Engineer: The target is a KANL3/Tex30 alpha/beta hydrolase-like domain-containing protein from Acanthomorphata.

Target sequence: METFEEEAVKVPFGAKSLDAALCVPAAVTDAHTAVILTHGAGGDMNFSQLVSLAHQLASHGFLCLRFTCKGLNLAYRLKAYTAVWVYLKSLQRFTVKRIFFGGRSMGCRAAAALARRLSEESEAAVEGVICLSFPLHPPGQTHAHRQRSEDLRALPARMRVLFVSGTEDDMCDRVHFDTTVKEMKAQVEILWLRGGSHGLKVKGRSEVSVMEEVNLKVISWIRNQAAQAP

Starting minibinder: MEEYFKLKDRDFRRPDIALDEIAHLLERIRDNLDLSPEERKAVTDARRITYNAGDKNEKAEQKVEKILDRLAKKEQ

Computed backbone of the complex, before any changes:
């Protein structure tokens, strides 16, 4: 038996359904940790970076549910992310105690938005957010950072946030990113990929090499139980 | 009356999906091709315009949804 199994699932979404994939570790325990992931603009749940991360998470004992919701409409993606979270909670097969939301680009904006919403309703709904290439502003429009960071800045102090971003990301200006982090109450950790683009592409490095670094960081970060407040 | 509901059930998400595909293509072009400075600027400008169009389209969808909801309540 391999270290995980992957199941194609359909998540109810009004009169429609969302395509999703559930990666189940070979062994299921009561102390199970789950991660929900979604893609950025133009992609789907089978985007190579998401598949790589999902499979590594499952190989390390974490339940991973990733889904497709196409479009640039953040409000629509938030509705979809909510439906996937409800679906995860409905699964009687698992005793999930720790939940993380995440995604790439637009997907992590949706993840942060849902994490904020749930933290206002329940202190224990989600433990942390994984942001791969958080799109702080459109290219060349750095002033948009304040509006796009509203959800991040509203996350409570107990929330954990991991950023994985490229130093050459034209949607994540370093000065405005640093300002955003200073204004966040949440416990922030950052992996900067030197030379990385918005797509986490680094000249001179293979996609495999970059994702090995990213996946290791995500896994170790999830395993940390508590971080010291600054 | 029923025509209102058929219009509401049409896939108004087509513009959003098209803009999403354009944004994806532009990102792939930037990341996978060796571009001149002028070409790089053109791609960056197009990405910015595409994302802004996405934001405007989202607002339009919200307004249409409110209109259709109001009209559906009148038919009840």
């Amino acid at each position: 038996m391999e270290t995980f199994e992957e199941e194609a699932v359909k998540v109810p979404f009004g009169a429609k359904s969302l395509d999703a994939a559930l990666c189940v570790p070979a062994a299921v325990t009561d102390a199970h940790t789950a991660v929900i992931l979604t893609h950025g603009a133009g992609g789907d749940m089978n985007f190579s970076q998401l598949v790589s991360l999902a499979h590594q998470l499952a190989s390390h004992g974490f339940l991973c549910l990733r889904f497709t919701c196409k479009g640039l409409n953040l409000a629509y993606r938030l509705k979809a992310y909510t439906a996937v979270w409800v679906y995860l909670k409905s699964l009687q097969r698992f005793t999930v105690k720790r939940i993380f939301f995440g995604g790439r680009s637009m997907g992590c904006r949706a993840a942060a938005a849902l994490a904020r919403r749930l933290s206002e309703e329940s202190e224990a709904a989600v433990e942390g957010v994984i942001c791969l290439s958080f799109p702080l502003h459109p290219p060349g429009q750095t002033h948009a950072h304040r509006q796009r960071s509203e959800d991040l800045r509203a996350l409570p102090a107990r929330m954990r946030v991991l950023f994985v971003s490229g130093t050459e990301d034209d949607m994540c200006d370093r000065v405005h990113f640093d300002t955003t982090v200073k204004e966040m109450k949440a416990q922030v950790e950052i992996l900067w990929l030197r030379g990385g683009s918005h797509g986490l592409k680094v000249k001179g490095r293979s996609e495999v090499s970059v994702m090995e670094e990213v996946n290791l960081k995500v896994i170790s970060w999830i395993r940390n139980q508590a971080a010291q407040a600054p | 009356m029923e025509e209102y509901f058929k219009l509401k059930d049409r896939d108004f998400r087509r513009p959003d999906i098209a803009l999403d595909e354009i944004a994806h293509l532009l990102e792939r072009i930037r990341d996978n091709l060796d571009l001149s400075p002028e070409e790089r600027k053109a791609v960056t400008d197009a990405r910015r315009i595409t994302y802004n169009a996405g934001d405007k389209n989202e607002k339009a969808e919200q307004k249409v949804e409110k209109i259709l909801d109001r009209l559906a309540k009148k038919e009840q």

Analyst: Every structure and binding verdict here is predicted, not measured.

Engineer: Binder L19 grazes target L72, and Q62 grazes target A75. Does L19F with Q62Y do anything to binding?

Analyst: Yes, it greatly weakens predicted binding. No reliable pose emerges, so contacts can't show which aromatic ring is responsible.

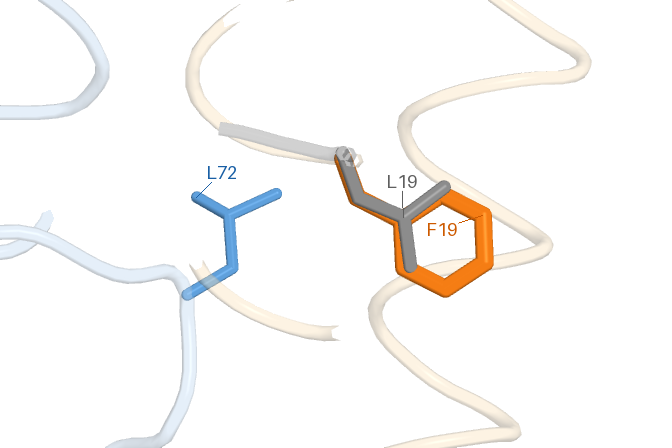
L19F beside target L72, with the old side chain gray, the new one orange and the target blue. Each close-up shows one of several predicted models, with close polar atoms joined by dashes; the text goes by what most predictions agree on, which may be fewer bonds.

Engineer: Binder R13 hydrogen-bonds to target K70's backbone and rests against target Y76, while E27 pairs with target R104. Do R13Q, L19K and E27R hold the target more firmly?

Analyst: No, far less firmly in the prediction, and the pose is uncertain. Arginine facing target R104 could be repelled, but that edit isn't isolated.

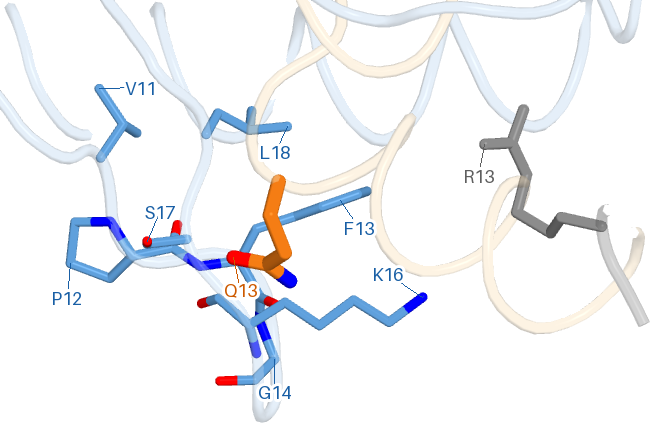
R13Q, with the variant laid onto the parent's pose, near target P12, F13 and K16.

Engineer: Binder R30 forms a salt bridge with target D170. Would R30Q count as affinity-maturing?

Analyst: Yes, predicted affinity rises, and this becomes the parent. Q30 only brushes D170, binder D20 gains a salt bridge to target R77, and binder I17 leaves target K70. The old bridge may be dispensable because binder R47 also pairs with D170.

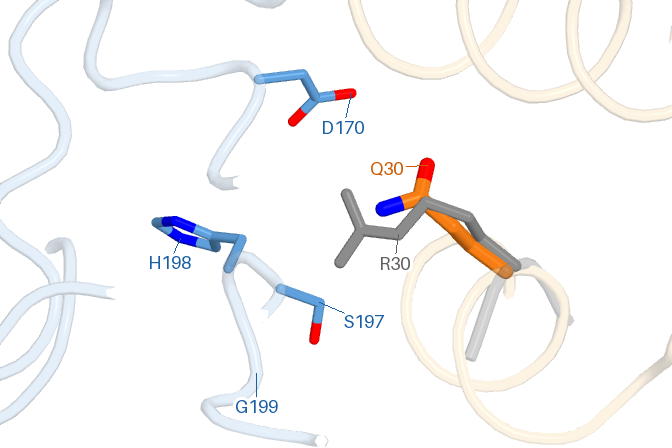
R30Q near target D170, S197 and H198.

Engineer: Binder T44 lightly touches target P139 and D170. Is T44D an improvement or a regression?

Analyst: A predicted regression. The new carboxylate sits close to D170, and the negative charges probably repel.

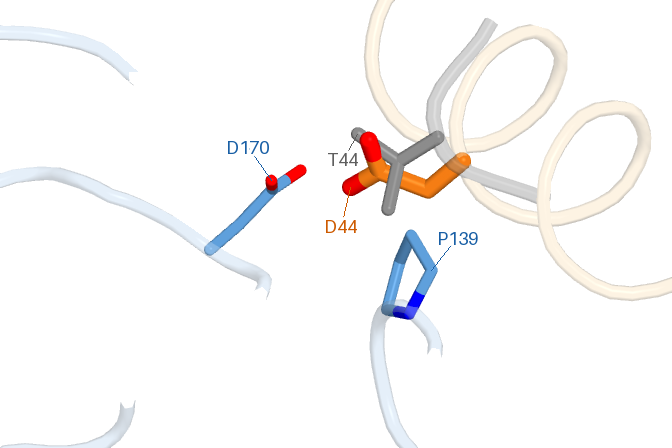
T44D beside target P139 and D170.

Engineer: Binder R47 lies against target P139 as well as pairing with D170. Is R47N with L19R, beside target L72, a gain, a loss or neutral?

Analyst: A large predicted loss, with no dependable pose. Target D170 may be left without a positive partner, though L19R could also be responsible.

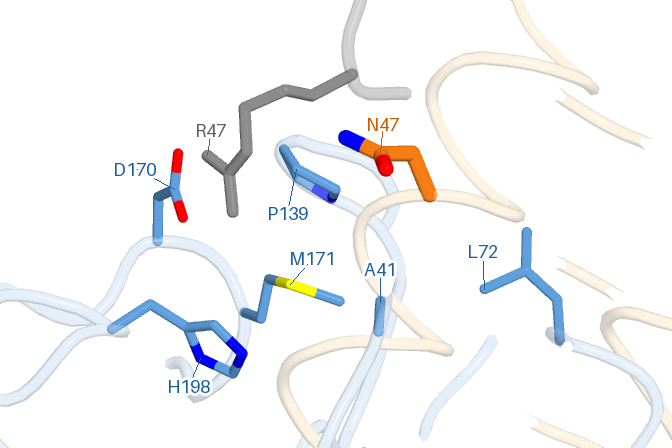
R47N, with the variant laid onto the parent's pose, near target P139, D170 and M171.

Engineer: Binder R13 contacts target K70 and Y76, E61 starts out hydrogen-bonded to target N73, and Q62 skims target A75. Do R13I, E61I and Q62L cost us anything?

Analyst: Yes, predicted binding drops. L62 settles against A75, but neither isoleucine keeps a steady contact, and binder D16 loses its bond to N73's backbone. Binder R14 takes over R13's contacts and binder D11 pairs with target K16, apparently without compensating fully.

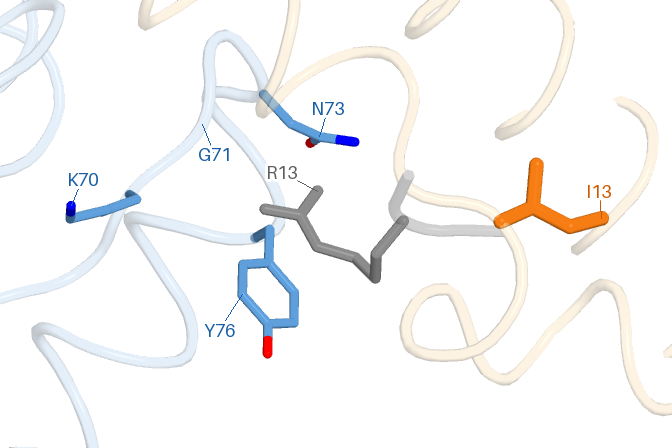
R13I near target K70 and Y76.

Engineer: Binder P15 has no steady contact, G54 grazes target L72, and D55 pairs with target R148. Do P15M, G54A and D55E affect binding at all?

Analyst: Yes, they strengthen it in the model, and all three enter the parent. A54 nestles against L72, E55 keeps the salt bridge, and M15 stays out of contact. Binder T44 meets target P139, while binder D20 loses target R77. Alanine plausibly fills a small gap and steadies the second helix, but the credit can't be divided.

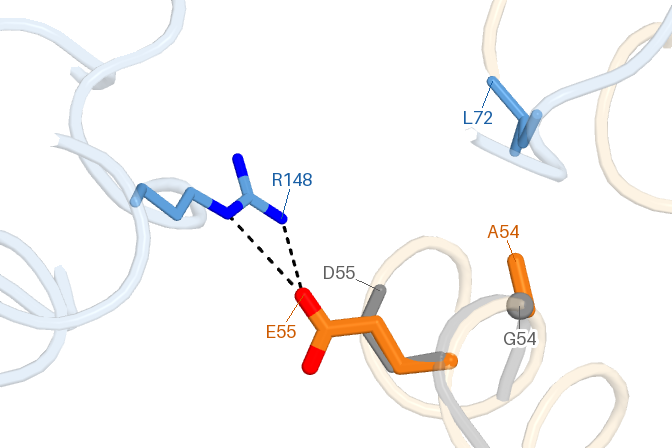
D55E and G54A with target R148 and L72.

Engineer: Binder Y51 lies against target L72, P139 and M171, while R48 touches target Q141 and N52 hydrogen-bonds to it. I'm curious whether R48H, Y51I and N52D give a firmer hold.

Analyst: No, a much looser one is predicted. H48 still touches Q141, but D52 disengages and I51 reaches only target P138. Binder N32 loses its hydrogen bond to target K201, as does binder E58 with the backbone of target L74 and A75. Isoleucine probably can't span the hydrophobic patch the ring covers, though the other edits may contribute.

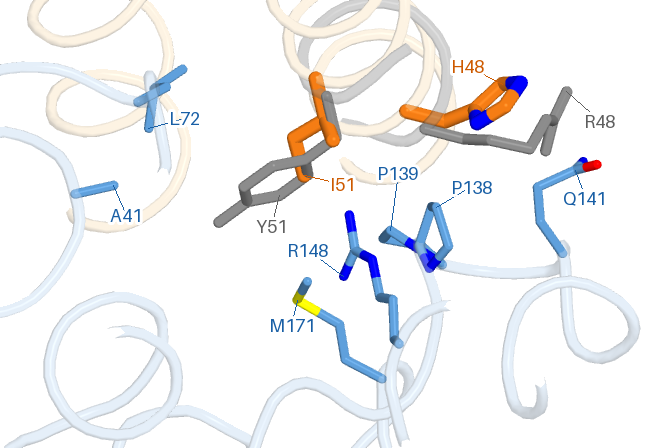
Y51I and R48H among target L72, P138, P139, Q141 and M171.

Engineer: Binder F5, in the first helix, has no lasting target contact. Would F5M mature affinity?

Analyst: No, computed affinity stays about flat, so F5 remains. M5 is also off the interface, which likely explains it, although binder T44 slips off target P139.

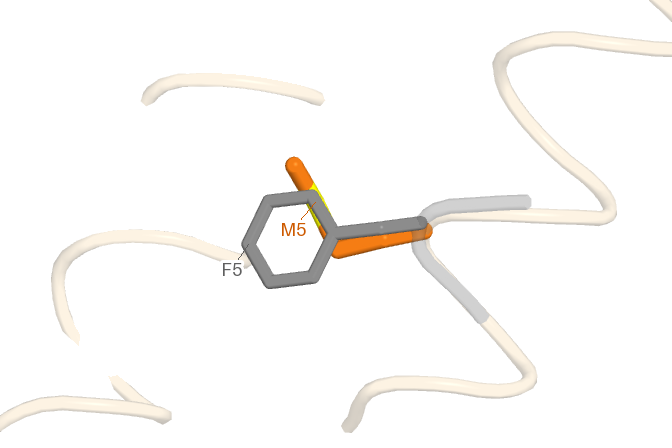
F5M, with no target residue close enough to draw.

Engineer: Binder Q30 brushes target D170, and E55 pairs with target R148. Is Q30L with E55D a step forward or back?

Analyst: Neither; it's predicted on par, and the parent stays. Both contacts persist, while binder T44 loses target P139. Either acid seems able to reach R148.

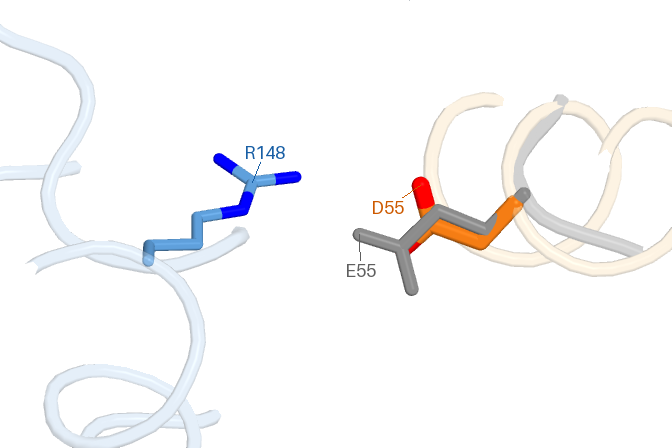
E55D beside target R148.

Engineer: Binder R48 touches target Q141, E55 pairs with target R148, and E58 rests on target N73 while bonding to the L74 and A75 backbone. How would you label R48P, E55V and E58D?

Analyst: A predicted loss. P48 touches target P139 and Q141, V55 gives up the bridge, and D58 bonds to N73 instead of that backbone. Lost polar contacts could explain it, as could proline straining the second helix.

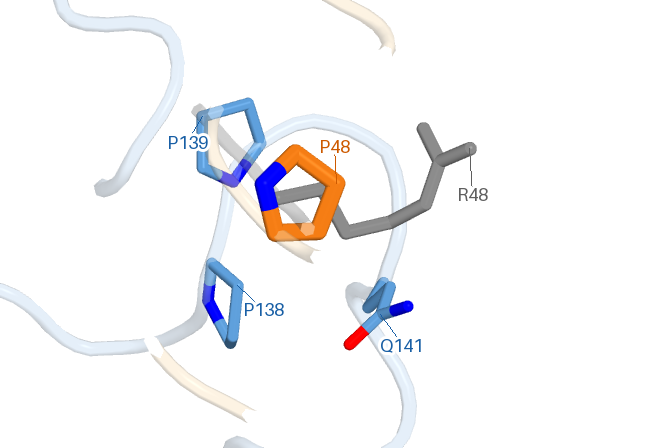
R48P near target P138, P139 and Q141.

Engineer: Binder R13 and E58 bond to the target backbone, and A54 sits against target L72. Is there a cost to R13M, A54I and E58T?

Analyst: Yes, a large one in modelled binding. M13 keeps target Y76 but loses the K70 backbone bond, I54 still touches L72, and T58 disengages. Binder E21 gains a salt bridge to target K70, while binder N32, T44 and R48 lose contacts. Missing backbone bonds are a likely cause, and the bulk of I54 may add to it.

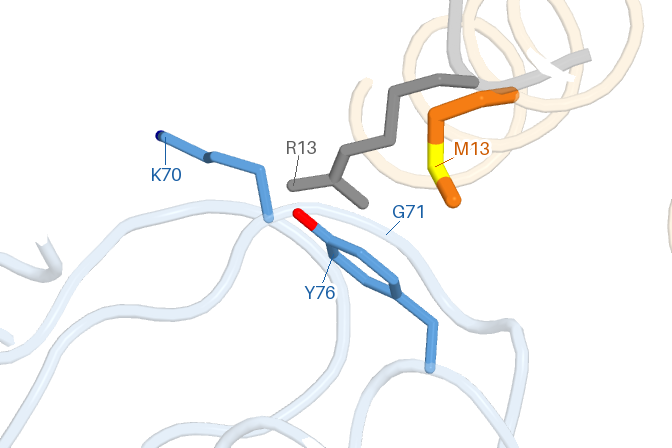
R13M near target K70, G71 and Y76.

Engineer: Binder D20 bonds to the backbone of target G42 and G71, while L19 and A54 border target L72. Do L19M, D20L and A54D change binding?

Analyst: Yes, they're predicted to weaken it. M19 still grazes L72. L20 fits against target A41, K70, G71 and L72 without those hydrogen bonds, and D54 puts a charge against hydrophobic L72. Either mismatch could be costly.

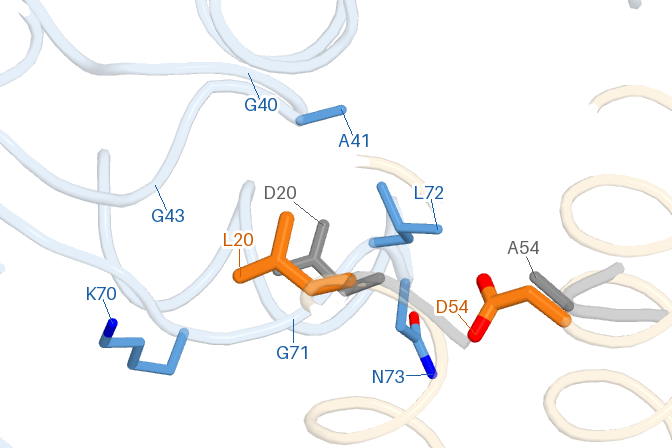
D20L and A54D near target A41, K70, G71 and L72.

Engineer: Binder N32 hydrogen-bonds to target K201. Does N32D leave the target more firmly bound?

Analyst: No, about as firmly by prediction, so N32 stays. D32 forms a salt bridge with K201, but the cost of shedding water may offset the attraction.

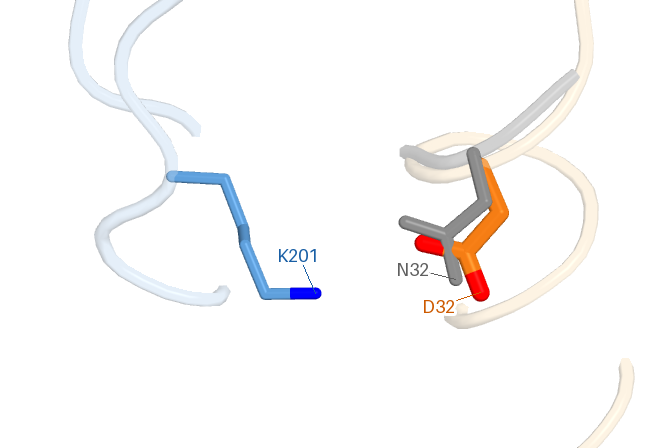
N32D beside target K201.

Engineer: Binder R13 holds target K70 and Y76, and Y51 covers target L72, P139 and M171. Would R13E with Y51M be affinity-maturing?

Analyst: No, it sharply erodes predicted affinity. E13 merely skims target K16, and M51 keeps P139 and M171 but loses L72. Glutamate can't donate arginine's hydrogen bond, and methionine lacks the broad ring, so both may contribute.

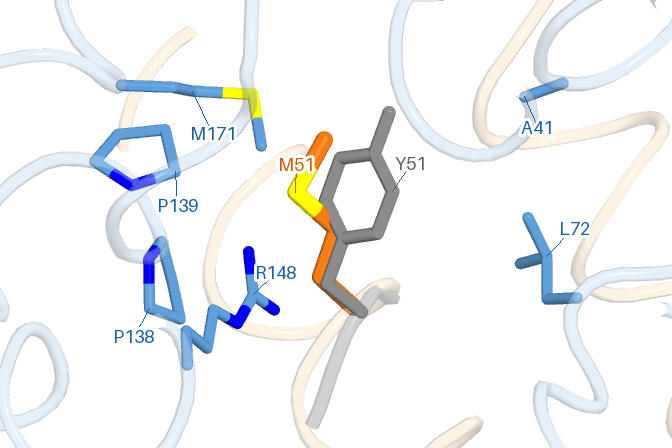
Y51M among target L72, P139 and M171.

Engineer: Binder D20 sits between the target loops carrying G42 and G71, and E61 now only grazes target N73. Is D20S with E61D an improvement or a regression?

Analyst: A predicted improvement, making this the parent. S20 bonds to G42's backbone through both its side chain and its own backbone, and touches target G71 and L72. Binder I17 regains target K70, and binder E21 meets G42 and bonds to target G43's backbone. Small, polar serine may let the first helix sit closer. D61 still just grazes N73, though its contribution can't be excluded.

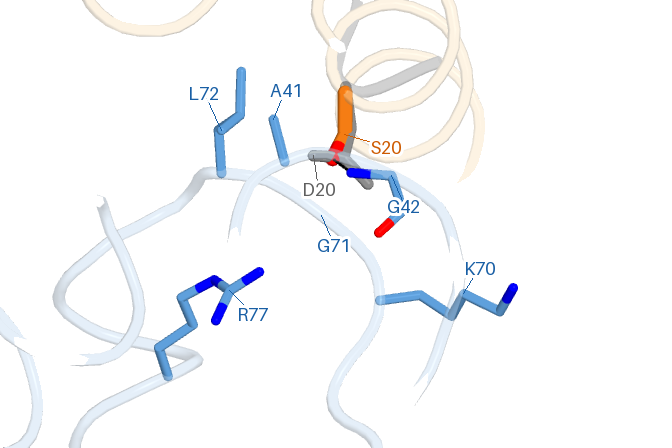
D20S near target G42, G71 and L72.

Engineer: Binder E58 still rests on target N73 and bonds to the L74 and A75 backbone. Is E58A a gain, a loss or neutral?

Analyst: Neutral in the prediction, so E58 stays. A58 keeps the N73 contact without the hydrogen bonds. Those bonds therefore seem dispensable here, which cautions against blaming them for the earlier losses.

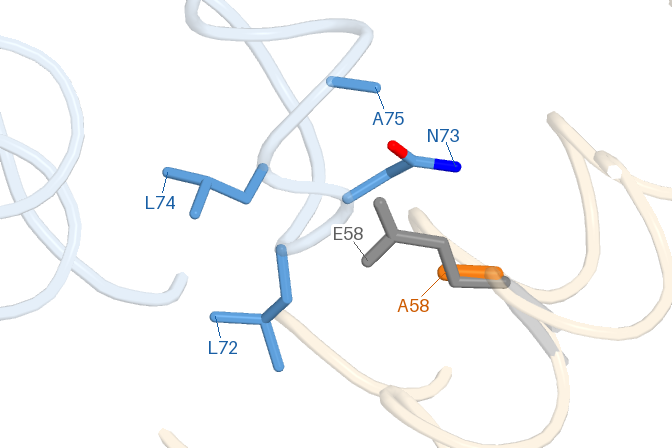
E58A beside target N73, L74 and A75.

Engineer: Which design is best overall?

Analyst: The one carrying P15M, D20S, R30Q, G54A, D55E and E61D. Its predicted binding is far better than the start's, and its interface is confidently modelled.

Final sequence: MEEYFKLKDRDFRRMDIALSEIAHLLERIQDNLDLSPEERKAVTDARRITYNAAEKNEKADQKVEKILDRLAKKEQ

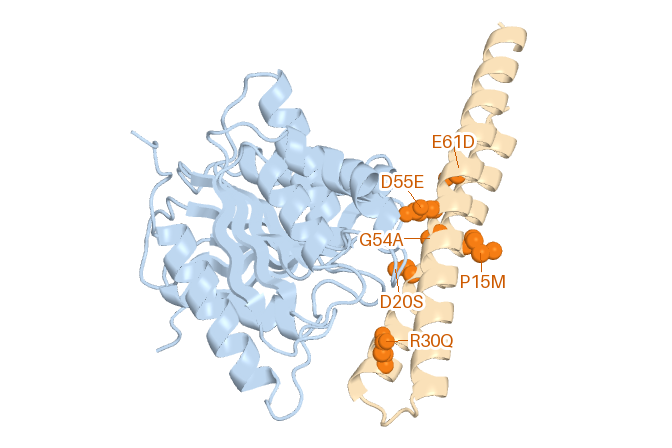
The final complex, with the target pale blue, the binder pale orange and side chains that differ from the start as orange spheres.

Engineer: What does this target want from a binder?

Analyst: The predictions favor a first helix that hydrogen-bonds to the backbone of the target's loops, from A41 to G43 and K70 to N73. Binder R13, D16, a small polar S20, E21 and H24 do that. Farther along, binder E27 pairs with target R104, and binder D31 and N32 bond to target S197 and K201. Position 30 does well uncharged.

On the second helix, they favor aromatic Y51 across target L72, P139 and M171, small nonpolar A54 against L72, positive R47 facing target D170, and either acid at 55 facing target R148. Binder R48 and N52 meet target Q141, while position 58 tolerates alanine.

They disfavor an acid at binder position 44. Variants replacing binder R13, L19, E27, R47 or Y51, or putting leucine at 20 or bulk or charge at 54, also fare worse, but those edits come in groups, so their separate effects remain inferences.